The target is an alpha-D-phosphohexomutase C-terminal domain-containing protein from a Candidatus Aminicenantes bacterium.

Target sequence: MVAVAFVLDLLSCRQERLSDVVQRFPPLVFKKIKVPILPEKMYRLMSRLEKELAAKNPDVTDGLTITQPKLWFNIRPSSTEFILRIFIEGEEEQAVEQVSRELEELISQ

Starting nanobody, numbered sequentially like the target: QVQLVESGGGLVQAGGSLRLSCAASGFTSNPLRMAWYRQAPGKEREWVAAIYTVLDITKYADSVKGRFTISRDNAKNTVYLQMNSLKPEDTAVYYCYVKRYDEYWGQGTQVTVSA

Computed backbone of the complex, before any changes:
């Protein structure tokens, strides 16, 4: 709601059409990764990742969530599916892919 | 061609410091992980420190935590290892390591720490 009102107010001030603004803000890139993990190893992995990512001040409300200016990601366990779910969303495809590969490298350690 | 050239090794007394440099050239894309490894005579090569370049986090082997610092200079495409409070057991050949899809190794630089 607030974001929509802000965009509409911005368009009004600049006398621009919504289609012009949408072209300036390309769609976000989203990537979803599922990593199989044994339930008995899940806690150790999440604990290790929390330690290794501590400098990024993760939000631990729902797994591990890290927000950066142009990209965010979340890592959370699913013990019922025996997987680690990773969601990455960002402004640039290349950055999302690079973070995805670094997370996979970090997890496989 | 990717090339890794280490420098900064030498002989130093225990308690001293050295700064290793690894100049990297020939990269077409950002590396995923840059690291230092070391190999003492008659021993297996062991990991020392790493930096994950996109997430910008660092990791250290327990034996060097608090004494060594890995860093990089993106403008010069160079990775450093600042080694403080050196001990005789730190004596080894130190290798620069870079990973993209493939792994790349430097030729090594000798570090000798005398008692």
């Amino acid at each position: 709601m607030v974001a929509v009102a802000f965009v509409l107010d911005l368009l009004s001030c600049r006398q621009e059409r919504l289609s012009d603004v949408v072209q300036r803000f390309p769609p976000l890139v989203f990537k979803k990764i599922k990593v199989p993990i044994l339930p008995e190893k899940m806690y150790r992995l999440m604990s290790r990742l929390e330690k290794e990512l501590a400098a990024k001040n993760p939000d631990v409300t729902d797994g591990l969530t890290i927000t950066q200016p142009k990209l965010w990601f979340n890592i959370r366990p699913s013990s019922t599916e025996f997987i680690l779910r990773i969601f990455i969303e960002g402004e640039e495809e290349q950055a999302v892919e690079q973070v995805s590969r670094e997370l996979e490298e970090l997890i496989s350690q | 061609q990717v090339q890794l050239v280490e420098s900064g090794g030498g002989l130093v007394q225990a308690g001293g410091s050295l700064r290793l440099s690894c100049a990297a050239s020939g990269f077409t894309s950002n590396p995923l992980r840059m690291a230092w490894y070391r190999q003492a005579p008659g021993k297996e090569r062991e990991w020392v420190a790493a930096i994950y370049t996109v997430l910008d986090i660092t990791k250290y082997a327990d034996s060097v935590k608090g004494r060594f610092t890995i860093s990089r200079d993106n403008a010069k495409n160079t990775v450093y290892l600042q080694m403080n409070s050196l001990k005789p057991e730190d004596t080894a050949v130190y290798y620069c390591y870079v990973k993209r899809y493939d792994e790349y190794w430097g030729q090594g630089t000798q570090v000798t720490v005398s008692a």

Every structure and every change in binding described here comes from prediction rather than measurement.

## Mutant 1

Q: The starting nanobody, our working design, has no reliable pose, so its contacts are unknown. What do L32F in CDR1, L55I in CDR2 and K99R in CDR3 do?

A: The mutant scores below the working design. Each mutation keeps the side chain's general chemistry, and the pose stays uncertain.

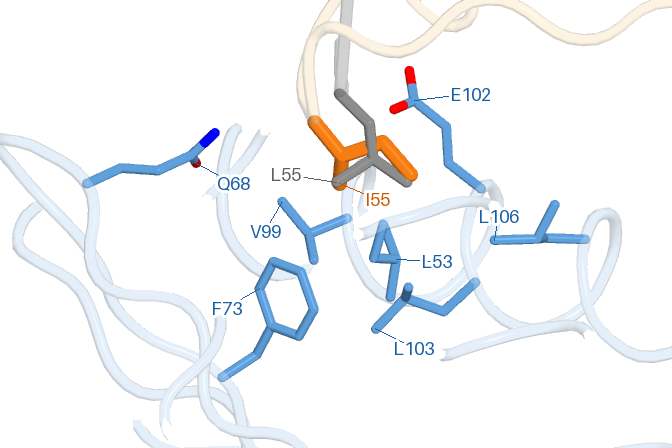
L55I near target Leu53, Phe73 and Leu103, with the old side chain gray, the new one orange and target residues blue. Here and below, any dashes link polar atoms that lie close in one sampled model; the discussion ignores those that don't recur across predictions.

## Mutant 2

Q: How does the nanobody respond to P31Y in CDR1 with Y52M and L55T in CDR2?

A: The combination is computed to be unfavorable. It moves an aromatic ring from one loop to another, with no dependable contacts to explain the loss.

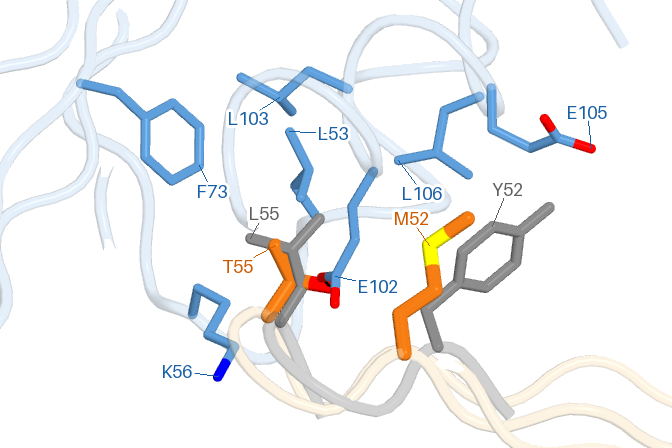
L55T and Y52M near target Phe73, Glu102 and Leu106.

## Mutant 3

Q: What if N30L in CDR1 and D56W in CDR2 make two polar positions hydrophobic?

A: The pair is predicted to be tolerated, without a gain. The added nonpolar surface yields no clear pose, and neither mutation is kept.

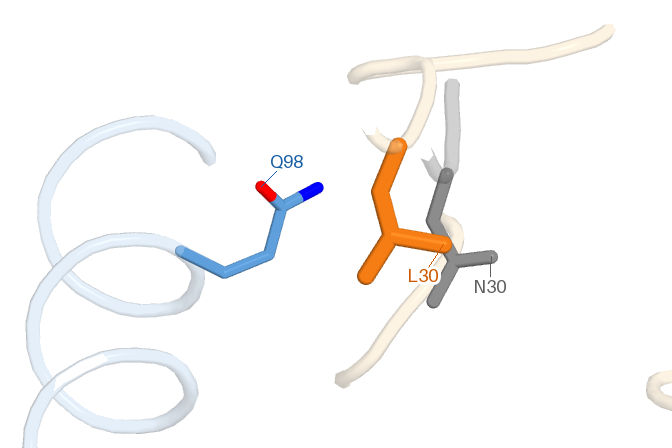
N30L near target Gln98.

## Mutant 4

Q: Y52Q and V54A trim CDR2, while Y101R adds a charge to CDR3. What follows?

A: These mutations are predicted to diminish binding. The nanobody's placement remains too uncertain to say why.

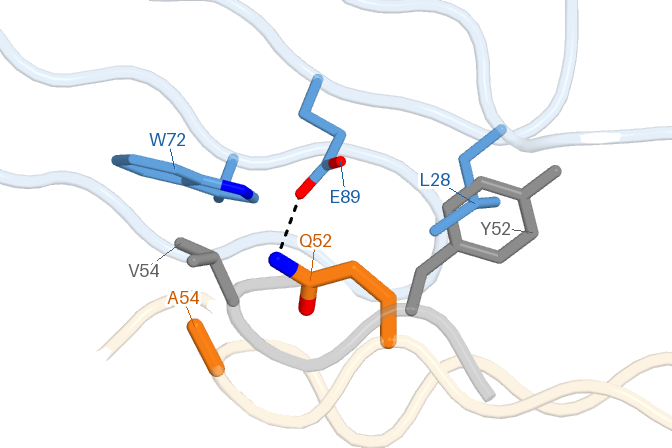
Y52Q and V54A near target Leu28, Trp72 and Glu89, with the old binder laid onto the new pose.

## Mutant 5

Q: What comes of L55R and D56E, adjacent opposite charges in CDR2, plus the larger ring of Y101W?

A: This mutant scores below the working design and offers no trustworthy contacts.

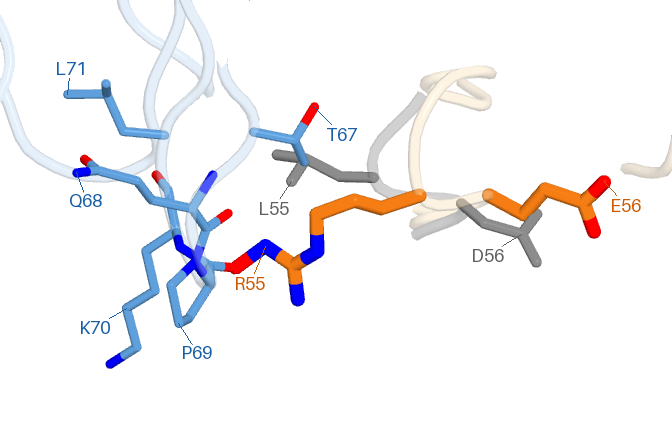
L55R and D56E near target Gln68, Lys70 and Leu71, with the old binder superimposed on the new pose.

## Mutant 6

Q: P31F frees the CDR1 backbone, Y52H shrinks a ring and D56N removes a charge. How do they fare?

A: Together they are predicted to be damaging, and the pose is still unresolved.

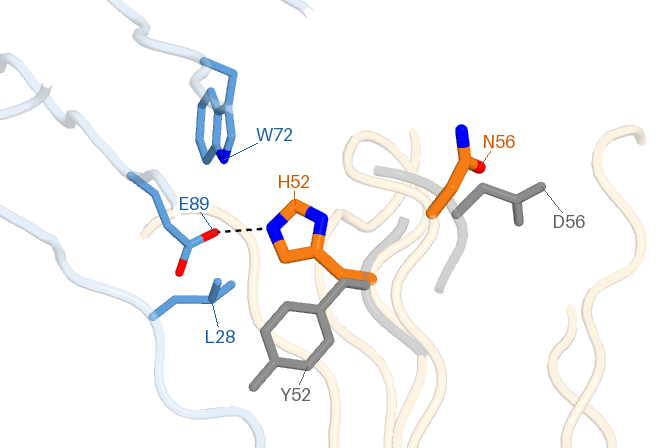
Y52H and D56N near target Leu28, Trp72 and Glu89, with the old binder laid onto the new pose.

## Mutant 7

Q: R33K keeps a positive charge in CDR1, and L55Y puts a ring in CDR2. What is the effect?

A: The pair is computed to be unfavorable. Without a credible pose, neither mutation can be singled out.

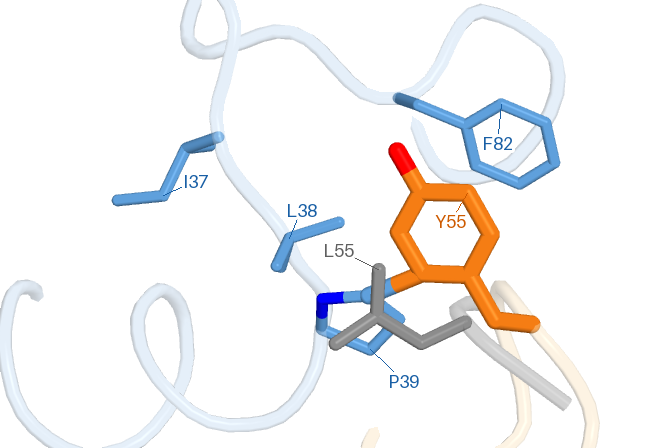
L55Y near target Ile37, Pro39 and Phe82, with the old binder superimposed on the new pose.

## Mutant 8

Q: What happens in CDR2 when T53V removes a hydroxyl and L55R adds a charge?

A: Binding is predicted to diminish, again with no settled pose. The starting sequence remains the working design.

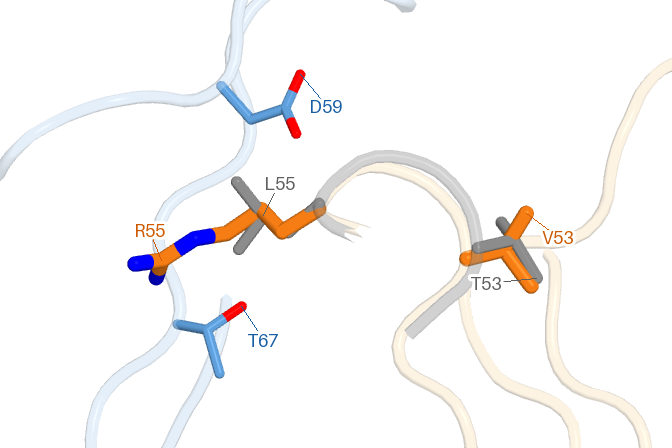
L55R and T53V near target Asp59 and Thr67, with the old binder laid onto the new pose.

## Mutant 9

Q: What do L32I and R33K, conservative mutations at neighboring CDR1 positions without known contacts, do together?

A: The modelled interface improves greatly, and this becomes the working design. A confident pose appears, with Ile32 against the target's helical Arg101, Glu102 and Glu105, and Lys33 forming a salt bridge to that same Glu105. Isoleucine probably fits the nonpolar stems of these charged residues while lysine pairs with a tip. R33K did not help alongside L55Y, so its context seems to matter.

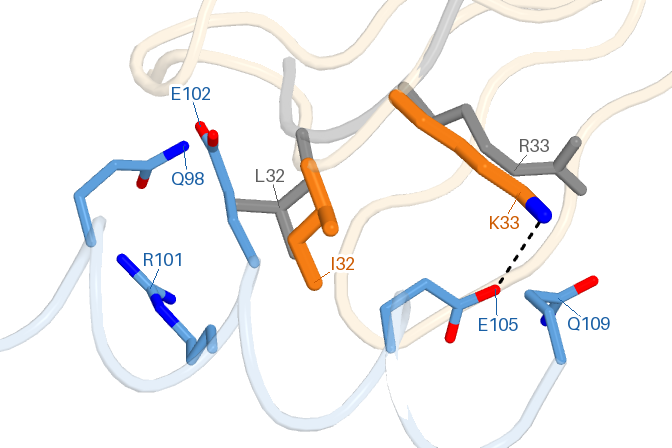
L32I and R33K near target Arg101, Glu102 and Glu105.

## Mutant 10

Q: Neither Ser29 in CDR1 nor Arg100 in CDR3 holds a steady target contact. What do S29L and R100N change?

A: They are predicted to boost binding, and both join the working design. Leu29 grazes the target's Gln94, and Asn100 makes a backbone hydrogen bond with the target's Arg101, although the binder's Pro31 and Tyr101 each lose a hydrogen bond. Removing a positive charge near that arginine may help, but neither mutation is tested alone.

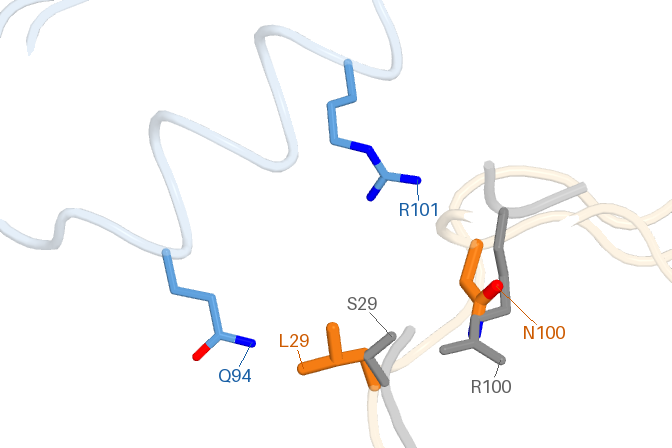
R100N and S29L near target Gln94 and Arg101.

## Mutant 11

Q: The binder's Tyr52 rests on target Glu102, Glu105 and Leu106 and hydrogen-bonds to Gln109. Its Leu55 contacts target Phe73, Glu102 and Leu103, and its Tyr101 lies on target Arg101. What about Y52L, L55V and Y101K?

A: The mutant scores far below the working design, and the pose becomes unreliable. Smaller CDR2 side chains probably cover less of the hydrophobic surface, and lysine may repel the target's arginine.

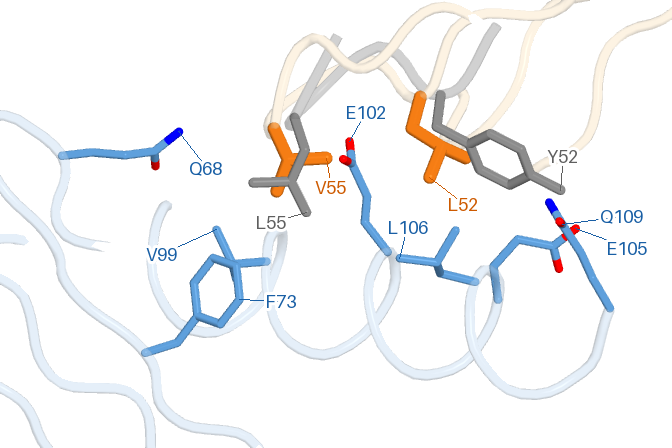
L55V and Y52L near target Phe73, Glu102 and Leu106.

## Mutant 12

Q: Binder Asn30 and Thr53 make backbone hydrogen bonds with target Gln98 and Glu102, respectively, and binder Ile57 touches target Leu53. How do N30L, T53R and I57V fare?

A: They are predicted to be tolerated, leaving the working design as it is. Leu30 and Arg53 only brush the target, while Val57 shifts onto target Glu52 and Leu106. Binder Pro31 regains its bond to target Gln98, but binder Val54 and Tyr101 lose some packing, so the changes may cancel.

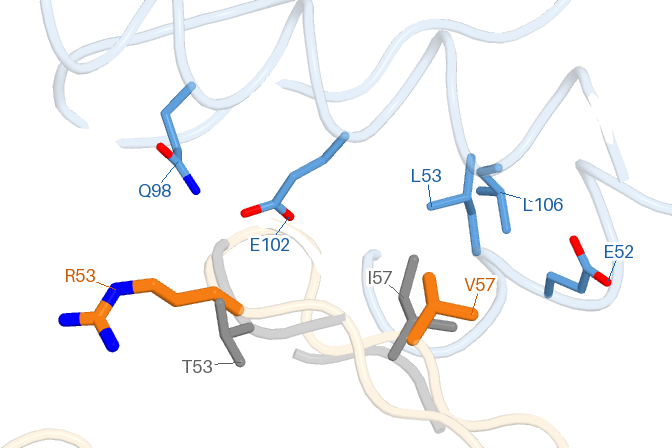
I57V and T53R near target Glu52, Gln98, Glu102 and Leu106.

## Mutant 13

Q: Binder Lys33 pairs with target Glu105, Thr53 bonds to target Glu102, and Leu55 reaches target Phe73 and Leu103. What follows from K33P, T53L and L55V?

A: The modelled interface deteriorates sharply, and no dependable pose remains. Proline cannot form the salt bridge and may distort the backbone, while valine has less reach than leucine. Either could contribute, as could T53L.

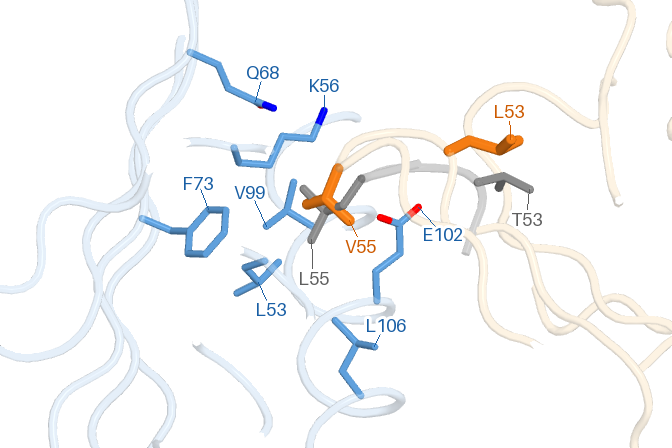
L55V and T53L near target Phe73, Glu102 and Leu106.

## Mutant 14

Q: Binder Val54 sits against target Gln98, Val99 and Glu102. What if V54L accompanies K33A, at the lysine paired with target Glu105?

A: The pair is computed to be strongly unfavorable. Ala33 has no lasting contact, whereas Leu54 keeps the backbone hydrogen bond to target Glu102 and reaches target Ala95. Hydrogen bonds gained elsewhere do not compensate, so the missing salt bridge is the likeliest cause.

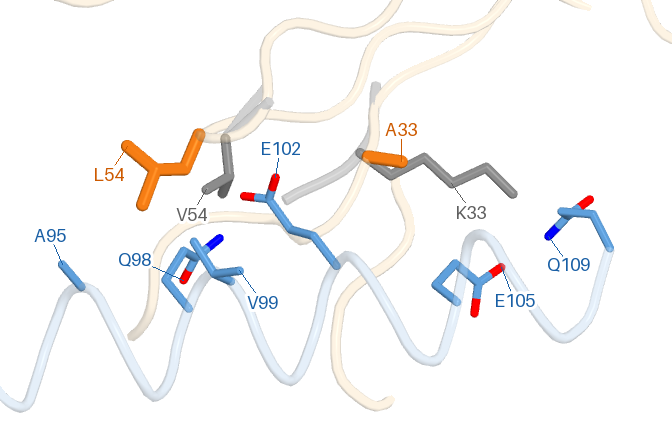
V54L and K33A near target Ala95, Val99, Glu102 and Glu105.

## Mutant 15

Q: Binder Val54 touches target Gln98, Val99 and Glu102, Ile57 touches target Leu53, and Asn100 has a backbone bond with target Arg101. What do V54L, I57L and N100V do?

A: They are predicted to be damaging. Leu54 again reaches target Ala95 and Leu57 adds target Leu106, but Val100 loses the hydrogen bond, which may outweigh the new packing. With Lys33 intact the loss is milder than in mutant 14, consistent with the salt bridge mattering.

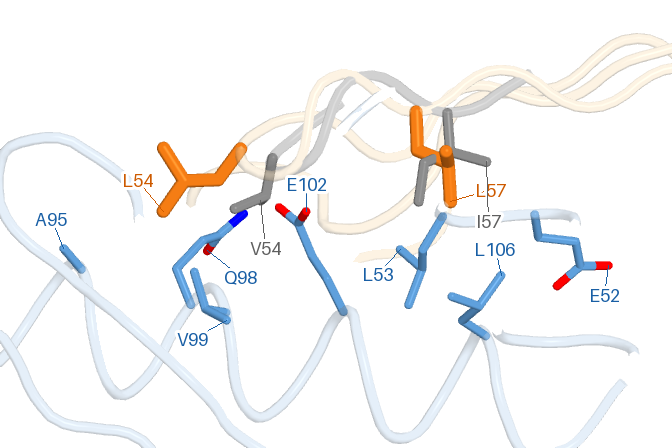
V54L and I57L near target Leu53, Ala95, Val99 and Leu106.

## Mutant 16

Q: Binder Tyr52 covers target Glu102, Glu105 and Leu106, and binder Tyr101 lies against target Arg101. What is the effect of Y52D and Y101S?

A: Predicted binding diminishes greatly, and the pose is no longer credible. Aspartate at 52 gives up the ring and would bring a negative charge toward two glutamates, a plausible cause, though Y101S may contribute.

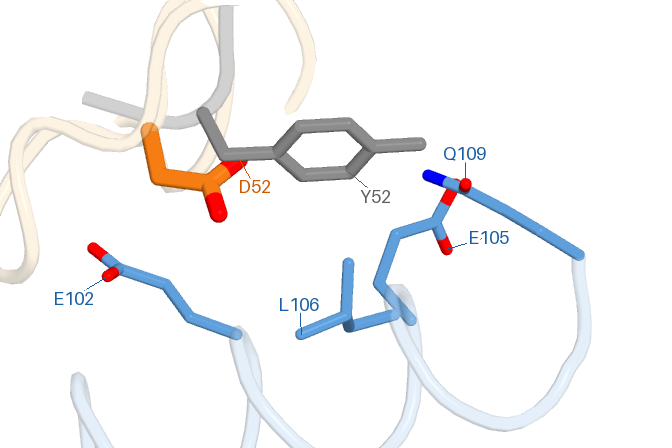
Y52D near target Glu102, Glu105, Leu106 and Gln109.

## Mutant 17

Q: Binder Val54 and Leu55 nestle against target Val99, Phe73 and Leu103, and both make backbone hydrogen bonds with target Glu102. How do V54R and L55W compare?

A: This mutant scores far below the working design and lacks a reliable pose. Such bulky side chains probably crowd the site and push the loop away from its hydrogen bonds.

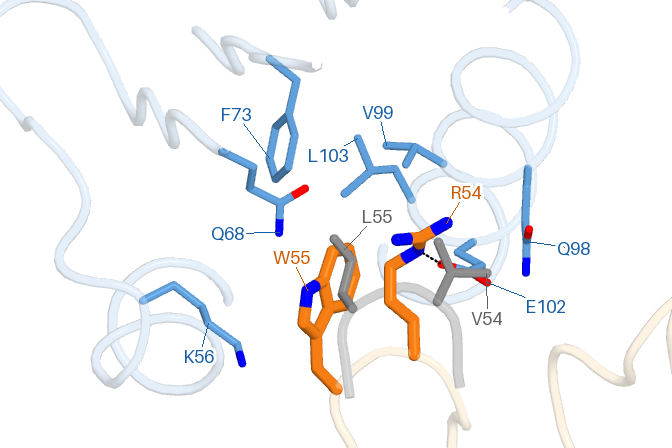
L55W and V54R near target Phe73, Val99, Glu102 and Leu103.

## Mutant 18

Q: Binder Thr53 bonds to target Glu102, Ile57 touches target Leu53, and Tyr101 rests on target Arg101. What happens with T53R, I57V and Y101D?

A: The set is predicted to be advantageous and becomes the working design. Arg53 and Val57 sit as in mutant 12, and Asp101 only skims the target's Arg101. CDR1 engages more closely, with Leu29 and Asn30 contacting that arginine and Pro31 bonding to target Gln98, although hydrogen bonds to target Gln109 are lost.

Mutant 12 shared two of these mutations without a gain, which points to Y101D, to keeping Asn30, or to both. Aspartate may suit the nearby positive charge, but no salt bridge appears.

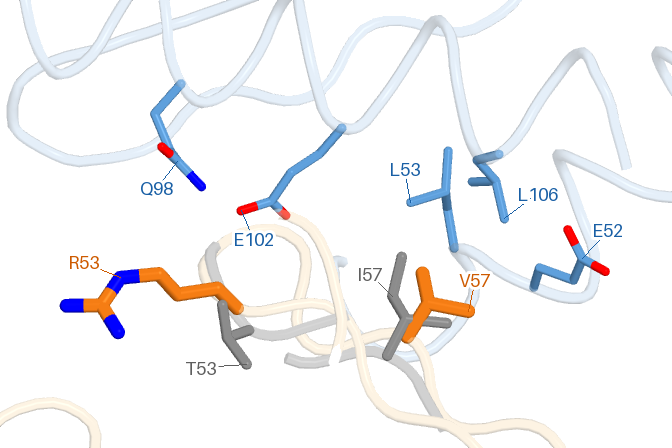
I57V and T53R near target Glu52, Gln98, Glu102 and Leu106.

## Mutant 19

Q: Binder Tyr52 covers target Glu102, Glu105 and Leu106, while Arg53 lightly touches target Gln98 and Glu102. Val54 packs against those two and has backbone bonds with target Lys56 and Glu102. What do Y52T, R53V and V54I bring?

A: The modelled interface deteriorates markedly. Val53 gains a backbone bond to target Glu102, but Thr52 misses target Glu105, Ile54 loses the bond to target Lys56, and Leu29 leaves target Arg101. Threonine is probably too small to replace the ring, though the three effects cannot be separated.

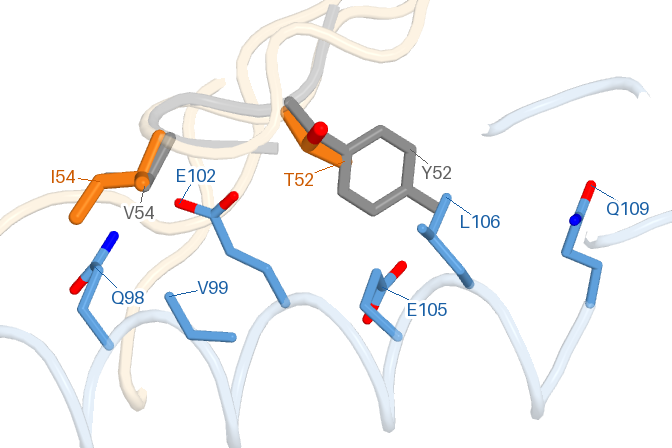
V54I and Y52T near target Gln98, Glu102, Glu105 and Leu106.

## The resulting design

Mutant 18 is the best overall and scores far above the start, with a confidently predicted interface. It carries S29L, L32I, R33K, T53R, I57V, R100N and Y101D.

Final sequence: QVQLVESGGGLVQAGGSLRLSCAASGFTLNPIKMAWYRQAPGKEREWVAAIYRVLDVTKYADSVKGRFTISRDNAKNTVYLQMNSLKPEDTAVYYCYVKNDDEYWGQGTQVTVSA

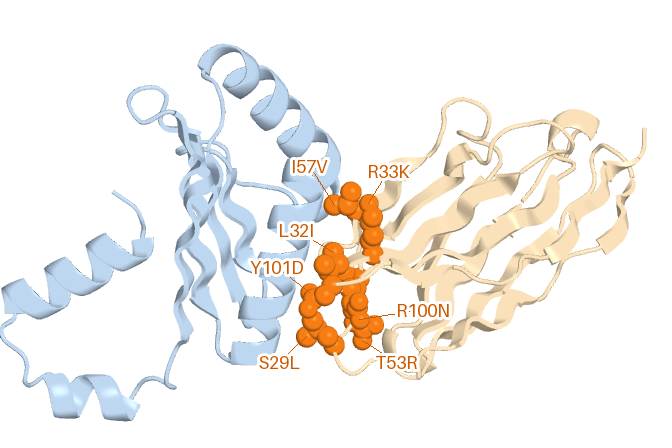
The whole final complex, with the target pale blue, the binder pale orange and side chains that differ from the start as orange spheres.

## What the target wants

The predictions favor a binder that covers the target's helix from Gln98 to Leu106. In CDR1, they favor branched, nonpolar Ile32 against the helix and Lys33 paired with target Glu105, which binder Lys99 also bridges. Positions 29 to 31 add packing and backbone hydrogen bonds at target Arg101 and Gln98.

In CDR2, the models prefer a broad ring at Tyr52, a compact Val54, and Leu55 against target Phe73 and Leu103, with the loop's backbone bonded to target Glu102. Binder Val57 touches target Glu52 and Leu106, and binder Lys59 forms a salt bridge with that glutamate despite lying near target Arg48. Position 53 can accommodate arginine, and small polar or acidic residues appear to suit positions 100 and 101.

The predictions argue against removing the charge at 33, shrinking or acidifying 52, enlarging 54 or replacing Leu55. Since every mutant combines mutations, these preferences are inferences from recurring patterns.